# Designing a minibinder for a DUF4365 domain-containing protein from Bacillales

Target sequence: MLTDEHIKEGLSLAYVSAVAHMAGMDYTQPKFDYGIDGTISEIKVRPDGRRCPNGFKVEFQLKSTVNLSMDSKYITYNLDSKNYNDLVETEIGTPRILIVFYLPRDRNHWLNLSESELVLKHCAWWTCLYGNTPTRNVSKKTVQIPRDQLFDVSALQKIIRDIRGGRFYASL

Starting binder: NYEEKEIYKLLKEYAKYVKKHKVKGSLDELFMKFITEIMKEYGDVLDEDLKDALYEEFKKLMQ

This is the structural model for those sequences.
Amino acid sequence: MLTDEHIKEGLSLAYVSAVAHMAGMDYTQPKFDYGIDGTISEIKVRPDGRRCPNGFKVEFQLKSTVNLSMDSKYITYNLDSKNYNDLVETEIGTPRILIVFYLPRDRNHWLNLSESELVLKHCAWWTCLYGNTPTRNVSKKTVQIPRDQLFDVSALQKIIRDIRGGRFYASL
Amino acid sequence: NYEEKEIYKLLKEYAKYVKKHKVKGSLDELFMKFITEIMKEYGDVLDEDLKDALYEEFKKLMQ
Repeated sequence: MLTDEHIKEGLSLAYVSAVAHMAGMDYTQPKFDYGIDGTISEIKVRPDGRRCPNGFKVEFQLKSTVNLSMDSKYITYNLDSKNYNDLVETEIGTPRILIVFYLPRDRNHWLNLSESELVLKHCAWWTCLYGNTPTRNVSKKTVQIPRDQLFDVSALQKIIRDIRGGRFYASL
Repeated sequence: NYEEKEIYKLLKEYAKYVKKHKVKGSLDELFMKFITEIMKEYGDVLDEDLKDALYEEFKKLMQ
């Protein structure tokens, strides 16, 4: 039987997959874990009608928590210092975002299903840490994620659009 | 460690305040307010395991 930590990880990936697929984008996971949990790639219809990846994509690191810290402006999350330093790195070929998925503390409320609906609770927020100062903290670095940066279909479409237009970092 | 002991002391004081003043909110909402406040000073030591342990203690204190 999976641990609760593995179940939460699986549910957070399901959330990201649902958003990516509703956006009409592909979602892939790396074979080896070097700090990136997945990639979301734009799919374009070429003039000949074939659907292909066009190279515009975003890498993501995905975290989940039942311990939400939130005020009027920010979600706050304690990110492992190594993961933080991976996400601030500027010598990268593909933009990277942090996604934090929030779940209820009671696991009976994580996924509720009836004949009429599937409810995966609750939602995720995202941020980009590109170019921030690396941390010297031994264990954790506190990250503030704008509360208005809900990770939904519209947000993902805008992220990819800004990457394609070469303005993603300027738009942050 | 000493910071963890201080955090538990603050949690006990918070639970007493909430009960005395009948502060409204679910257990989870009240705990979120506590964590949001202590993250300002203790963010470096507040990993998910410590937060989980603090929640279980808070639940006991609020019973």

All structures and outcomes here come from computation, so the labels reflect predicted interfaces rather than measured affinities.

## Design 1

What does L46->M, in the loop between binder helices 2 and 3, do to the starting sequence?

Result: The design is predicted to bind more tightly and becomes the template. L46 only grazes target N78, whereas M46 hydrogen-bonds to it through the backbone. Binder G43 loses its own bond to N78 and F31 loses target R105, so the contacts alone do not explain the gain.

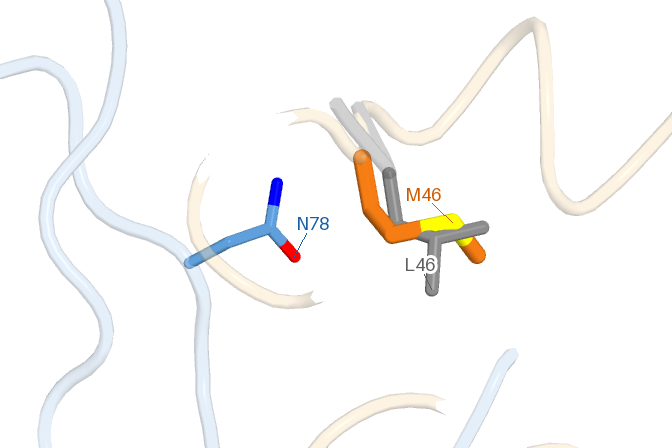
L46->M near target N78, with the old side chain gray, the new one orange and target residues blue. In every panel, a dashed line is a polar contact in that particular model; the text follows the consensus of the predictions, so the two can differ.

## Design 2

How does K51->M, in helix 3, compare with the template?

Result: Predicted affinity is higher, and the swap is kept. Methionine preserves the contact with target N67 but gives up lysine's hydrogen bond to N78, whose backbone partner shifts from binder M46 to G43. An uncharged chain may be less costly to bury here.

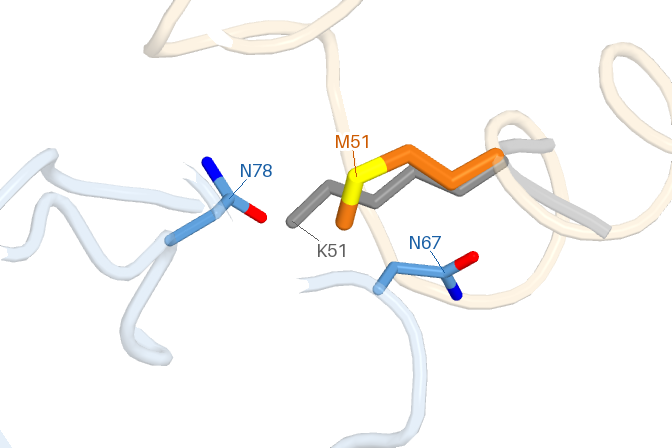
K51->M with target N67 and N78.

## Design 3

What follows from Y55->I, also in helix 3?

Result: This is a far poorer predicted binder, and the template stays. Y55 lies against target R105, while the variant cannot be placed reliably. Isoleucine probably cannot replace the broad ring as a surface for arginine.

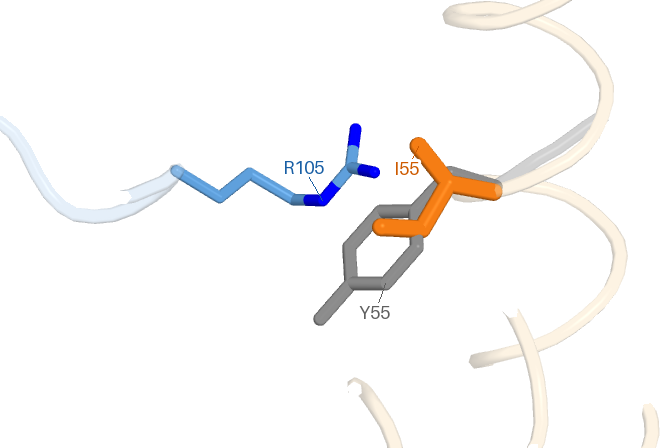
Y55->I near target R105, with the variant laid onto the earlier design's pose.

## Design 4

What is the effect of T36->A in helix 2?

Result: The swap is predicted to weaken binding greatly and is dropped. T36 hydrogen-bonds to the backbone of target M70 and touches M70 and D71. The variant's pose is uncertain, but alanine has no hydroxyl to make that bond.

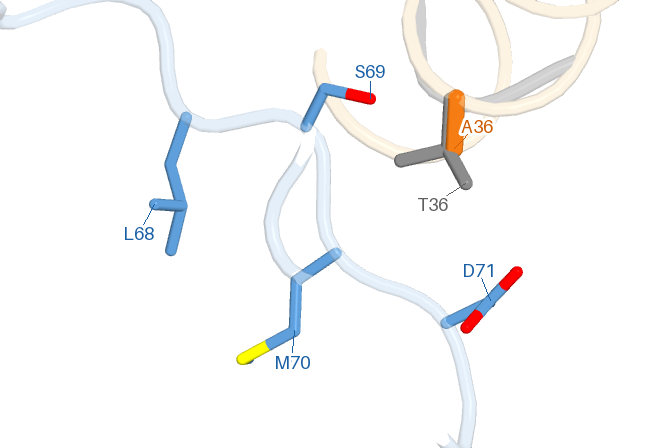
T36->A laid onto the earlier design's pose, with target L68, S69, M70 and D71.

## Design 5

How does F31->L, in helix 2, fare?

Result: It ranks far worse and is set aside. F31 rests against target R105, and with leucine no dependable pose emerges. A flat ring may matter for meeting the arginine or for supporting the binder's own fold.

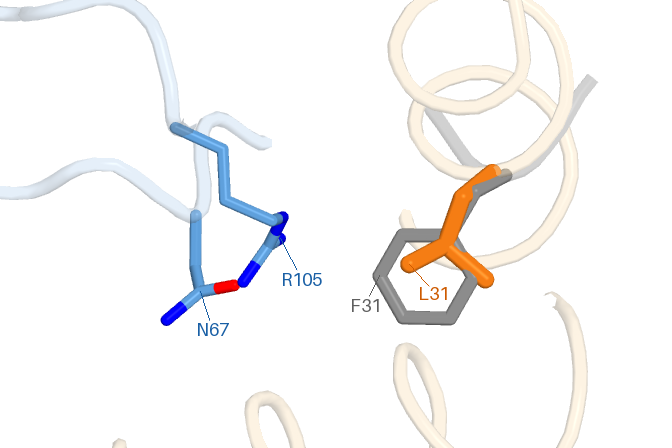
F31->L with target N67 and R105.

## Design 6

What happens with D44->E in the binder's loop?

Result: The design is predicted to bind more weakly, so D44 stays. Both acids hydrogen-bond to target N137 and T142, but the backbone bond to N78 passes from binder position 44 to M46. Binder T36 and M39 also lose their snug fit against target M70 and Y77, respectively, suggesting that the longer chain nudges helix 2.

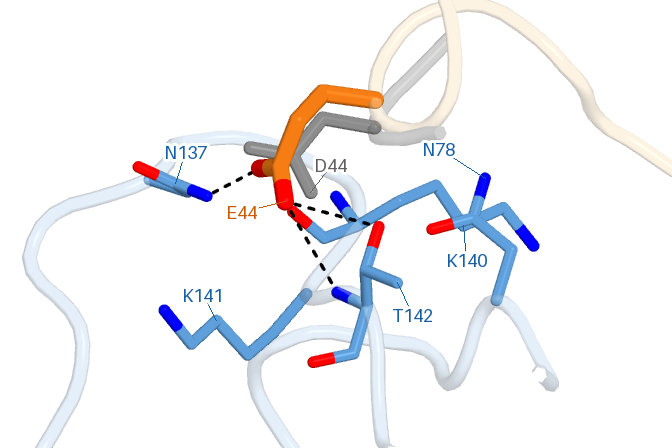
D44->E with target N78, N137, K140, K141 and T142.

## Design 7

What does M32->N do in helix 2?

Result: It gives a better predicted binder, which becomes the template. Asparagine keeps the contact with target L68 and adds a hydrogen bond to R105. That arginine trades its salt bridge with binder D52 for one with D28, and binder D47 meets target K140. A small polar side chain appears to suit this partly polar site.

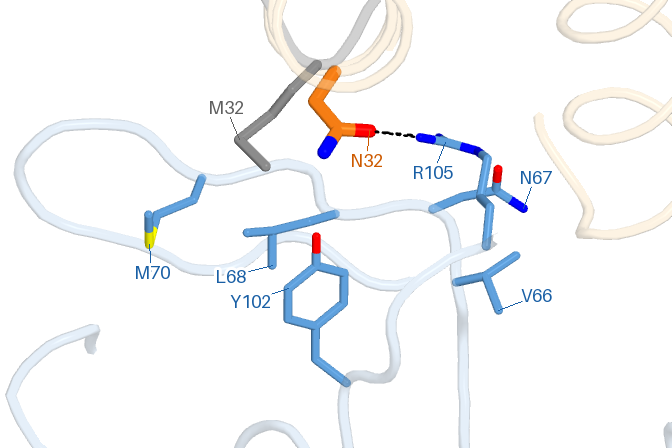
M32->N with target V66, N67, L68, M70, Y102 and R105.

## Design 8

How does E48->D, in helix 3, affect the prediction?

Result: Predicted affinity is lower, and E48 remains. Either acid hydrogen-bonds to target T65 and N67, although binder M39 now loses target Y77. The shorter chain may keep its bonds at some cost to the fit elsewhere.

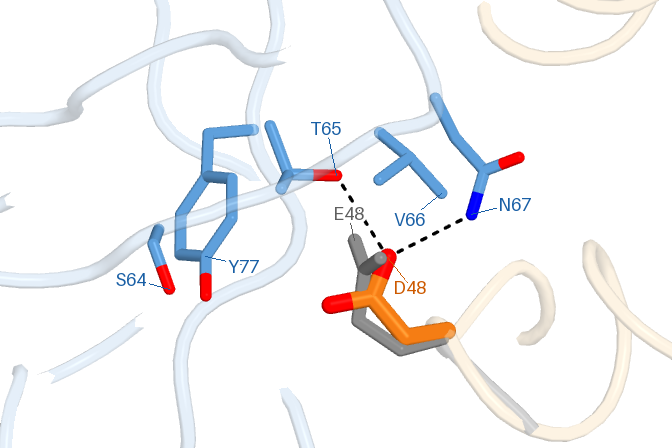
E48->D with target S64, T65, V66, N67 and Y77.

## Design 9

What comes of combining F31->H and I38->M in helix 2 with D44->E in the loop?

Result: The combination is predicted to strengthen binding, and all three swaps enter the template. H31 only brushes target N67 and R105, and position 38 has no lasting target contact before or after. E44 gives up aspartate's bonds to target N78 and N137, but lies along K140, K141 and T142 and still hydrogen-bonds to T142. An acid plausibly suits this lysine-bearing strand.

Binder D28 exchanges its salt bridge with target R105 for a bond to that residue's backbone, while binder N32 lets go of R105 and bonds to the backbone of target L68. No single swap can take the credit, and D44->E alone ranks worse in design 6.

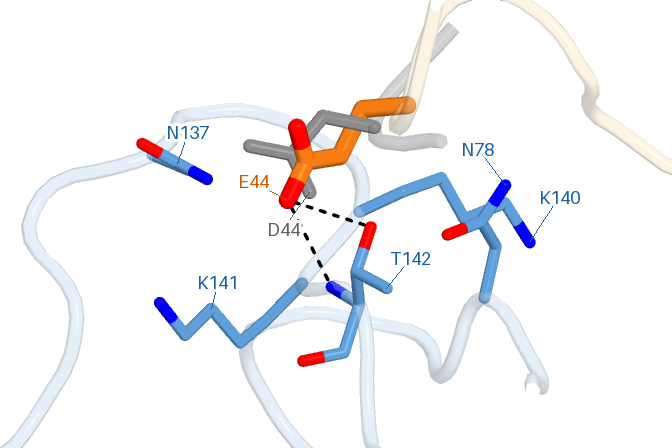
D44->E with target N78, N137, K140, K141 and T142.

## Design 10

What does F58->L, in helix 3, change?

Result: Predicted affinity is about the same, and the template stays. Neither residue engages the target consistently. Binder D28 loses some contact with target R105, at no evident cost.

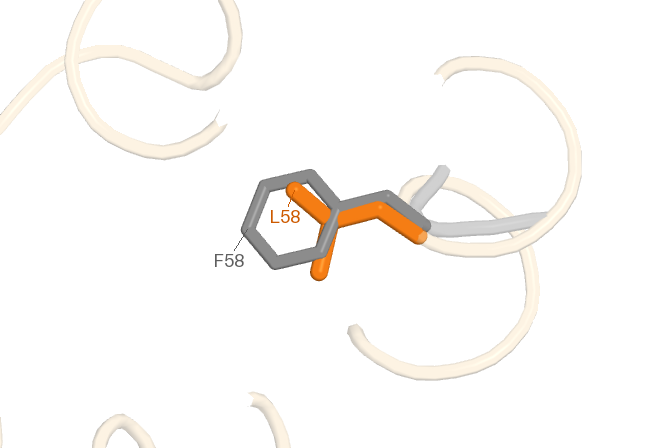
F58->L, with no target residue close enough to draw.

## Design 11

How does K33->A, in helix 2, compare?

Result: It ranks about level with the template and is not adopted. Neither lysine nor alanine holds a target contact, so this charge appears dispensable.

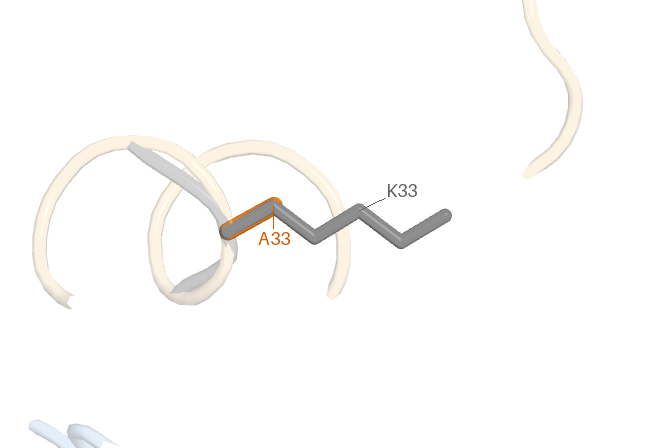
K33->A, with no target residue near enough to show.

## Design 12

What is the effect of L10->K in helix 1?

Result: Predicted binding is essentially unchanged, and L10 is retained. Neither side chain takes a regular part in the interface, which probably explains why the added charge matters little.

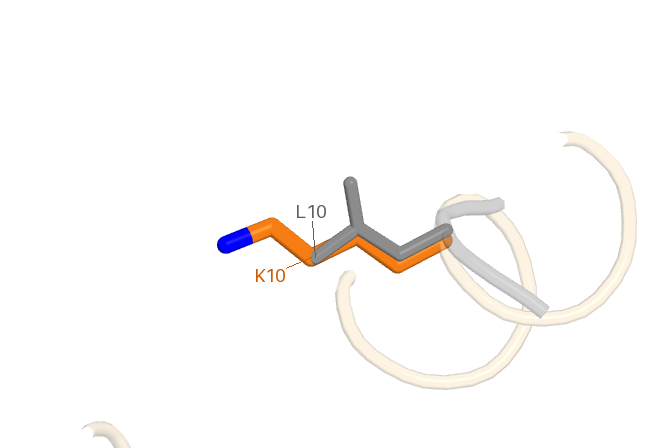
L10->K, with no target residue within drawing range.

## Design 13

What follows from I35->F and T36->D in helix 2, together with G43->N in the loop?

Result: The design is predicted to bind far more weakly, and none of the swaps is kept. In the template, I35 nestles against target N67 and L68, T36 bonds to the M70 backbone, and the G43 backbone bonds to N78. The variant has no trustworthy pose. Added bulk, the lost hydroxyl or a stiffer loop could each be responsible.

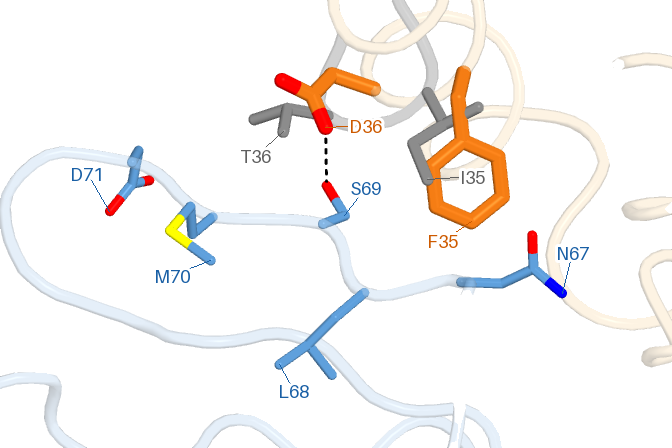
I35->F and T36->D with target N67, L68, S69, M70 and D71.

## Design 14

How does M39->Q, in helix 2, fare?

Result: It is a poorer predicted binder, so M39 stays. Methionine spreads across target S69, T76 and N78. Glutamine hydrogen-bonds to S69 and still touches T76, but loses N78. The new bond apparently does not repay the loss of nonpolar packing.

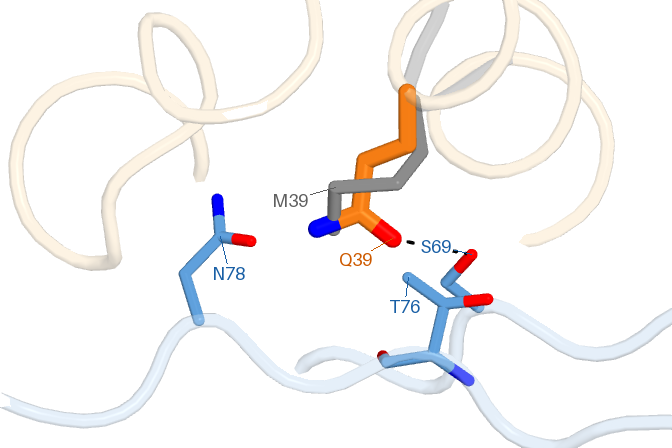
M39->Q with target S69, T76 and N78.

## Design 15

What does N32->I do in helix 2?

Result: Predicted affinity is much lower, and the swap is discarded. N32 hydrogen-bonds to target Y102 and the L68 backbone, whereas isoleucine merely touches L68. Binder D28 also loses its packing with target R105. As in design 7, the amide seems to offer more than a hydrophobic chain.

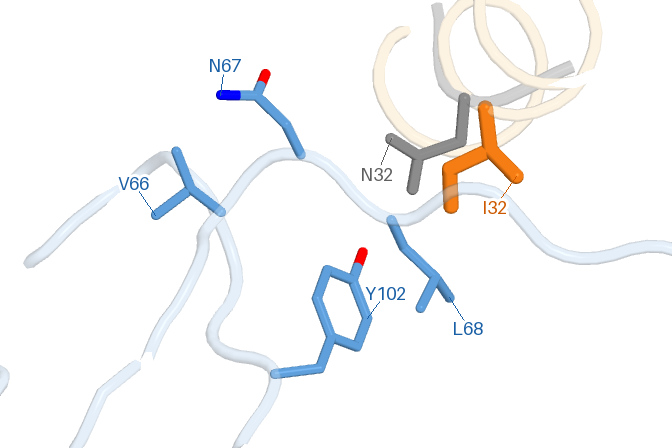
N32->I with target V66, N67, L68 and Y102.

## Design 16

What happens with E44->Y in the loop?

Result: The design ranks far worse, leaving the template in place. Tyrosine keeps none of glutamate's contacts with target K140, K141 and T142, and binder M39 and G43 both lose target N78. A new salt bridge between binder K40 and target D71 does not compensate. The bulky, neutral ring probably dislodges the loop.

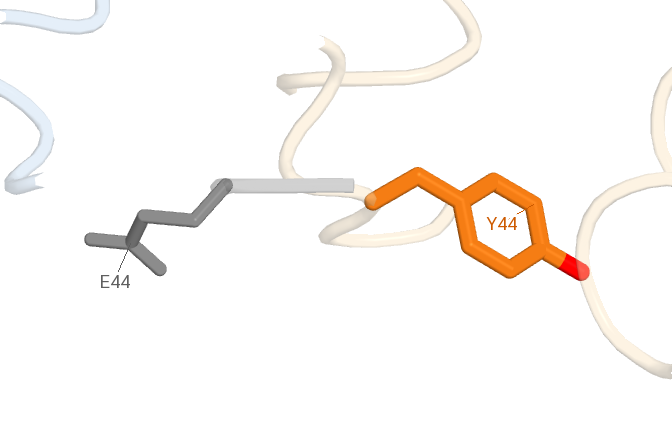
E44->Y, with the old binder laid onto the new pose and no target residue close enough to draw.

## Design 17

How does E48->D behave in the current template?

Result: The swap is again predicted to weaken binding and is dropped. This time aspartate only skims target T65 and N67, where glutamate forms hydrogen bonds. Both comparisons suggest that the extra methylene provides useful reach.

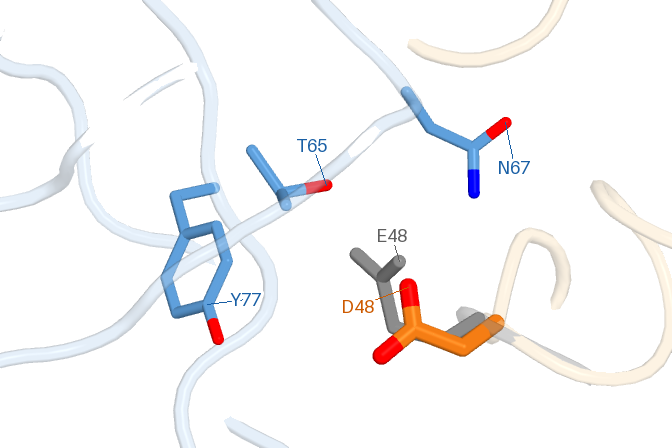
E48->D with target T65, N67 and Y77.

## Design 18

What does T36->S, in helix 2, change?

Result: The design is predicted to bind more weakly, and T36 stays. Serine keeps the hydrogen bond to the backbone of target M70 but loses the packing against that residue. With alanine's larger penalty in an earlier template, this suggests that threonine's hydroxyl and methyl both contribute.

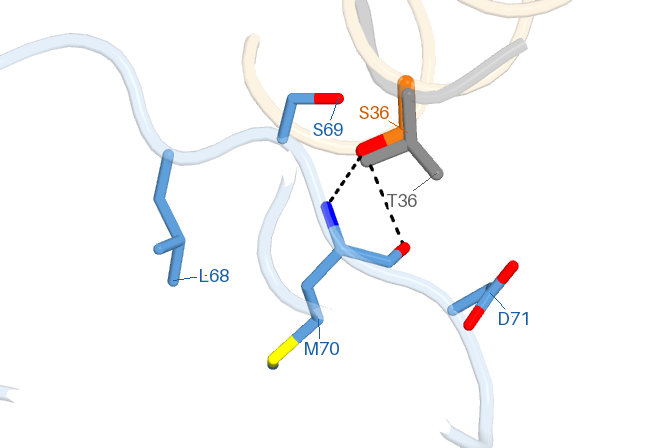
T36->S with target L68, S69, M70 and D71.

## Design 19

What comes of I35->S and T36->N in helix 2, along with E44->Q in the loop?

Result: Predicted affinity is far lower, and the template stands. The variant's placement is too uncertain to assign contacts. The swaps remove hydrophobic bulk beside target N67 and L68, the threonine at M70, and the negative charge near K140 and K141, but their effects cannot be separated.

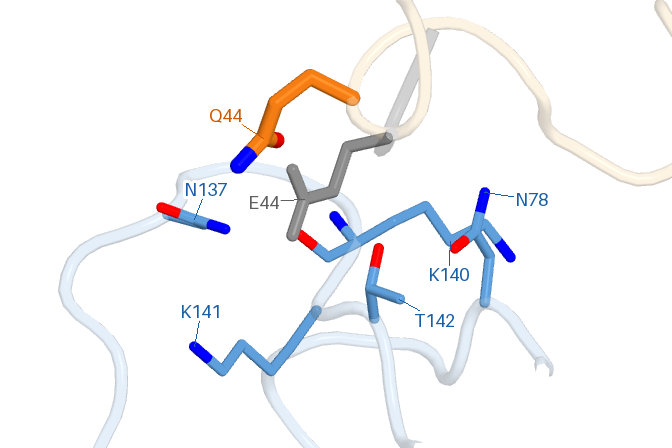
E44->Q with target N78, N137, K140, K141 and T142.

## What the predictions favor

The best overall is design 9, carrying F31->H, M32->N, I38->M, D44->E, L46->M and K51->M. It ranks far better than the start, and its interface is predicted with confidence.

Final binder: NYEEKEIYKLLKEYAKYVKKHKVKGSLDELHNKFITEMMKEYGEVMDEDLMDALYEEFKKLMQ

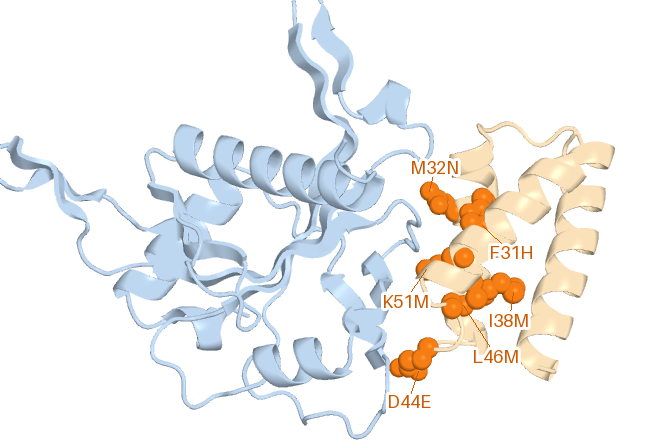
The final complex, with the target pale blue, the binder pale orange and side chains that differ from the start as orange spheres.

On helix 2, the predictions favor a small amide at 32 for target L68 and Y102, threonine at 36 for M70, and methionine at 39 across S69, T76 and N78. Binder I35 covers target N67 and L68, though it is never swapped alone. Position 31 seems to prefer a ring.

In the loop, they favor an acid at 44 facing target T142, with the better length depending on the other swaps. The backbones of binder G43 and M46 hold target N78.

On helix 3, they favor glutamate at 48 for target T65 and N67, methionine at 51 beside N67, and tyrosine at 55 against R105. Binder D28 and D52 also engage R105 but are untested, while the swaps at 10, 33 and 58 matter little.

The predictions argue against shortening 36 or 48, replacing the rings at 31 or 55 with branched aliphatic chains, and placing isoleucine at 32, glutamine at 39 or tyrosine at 44.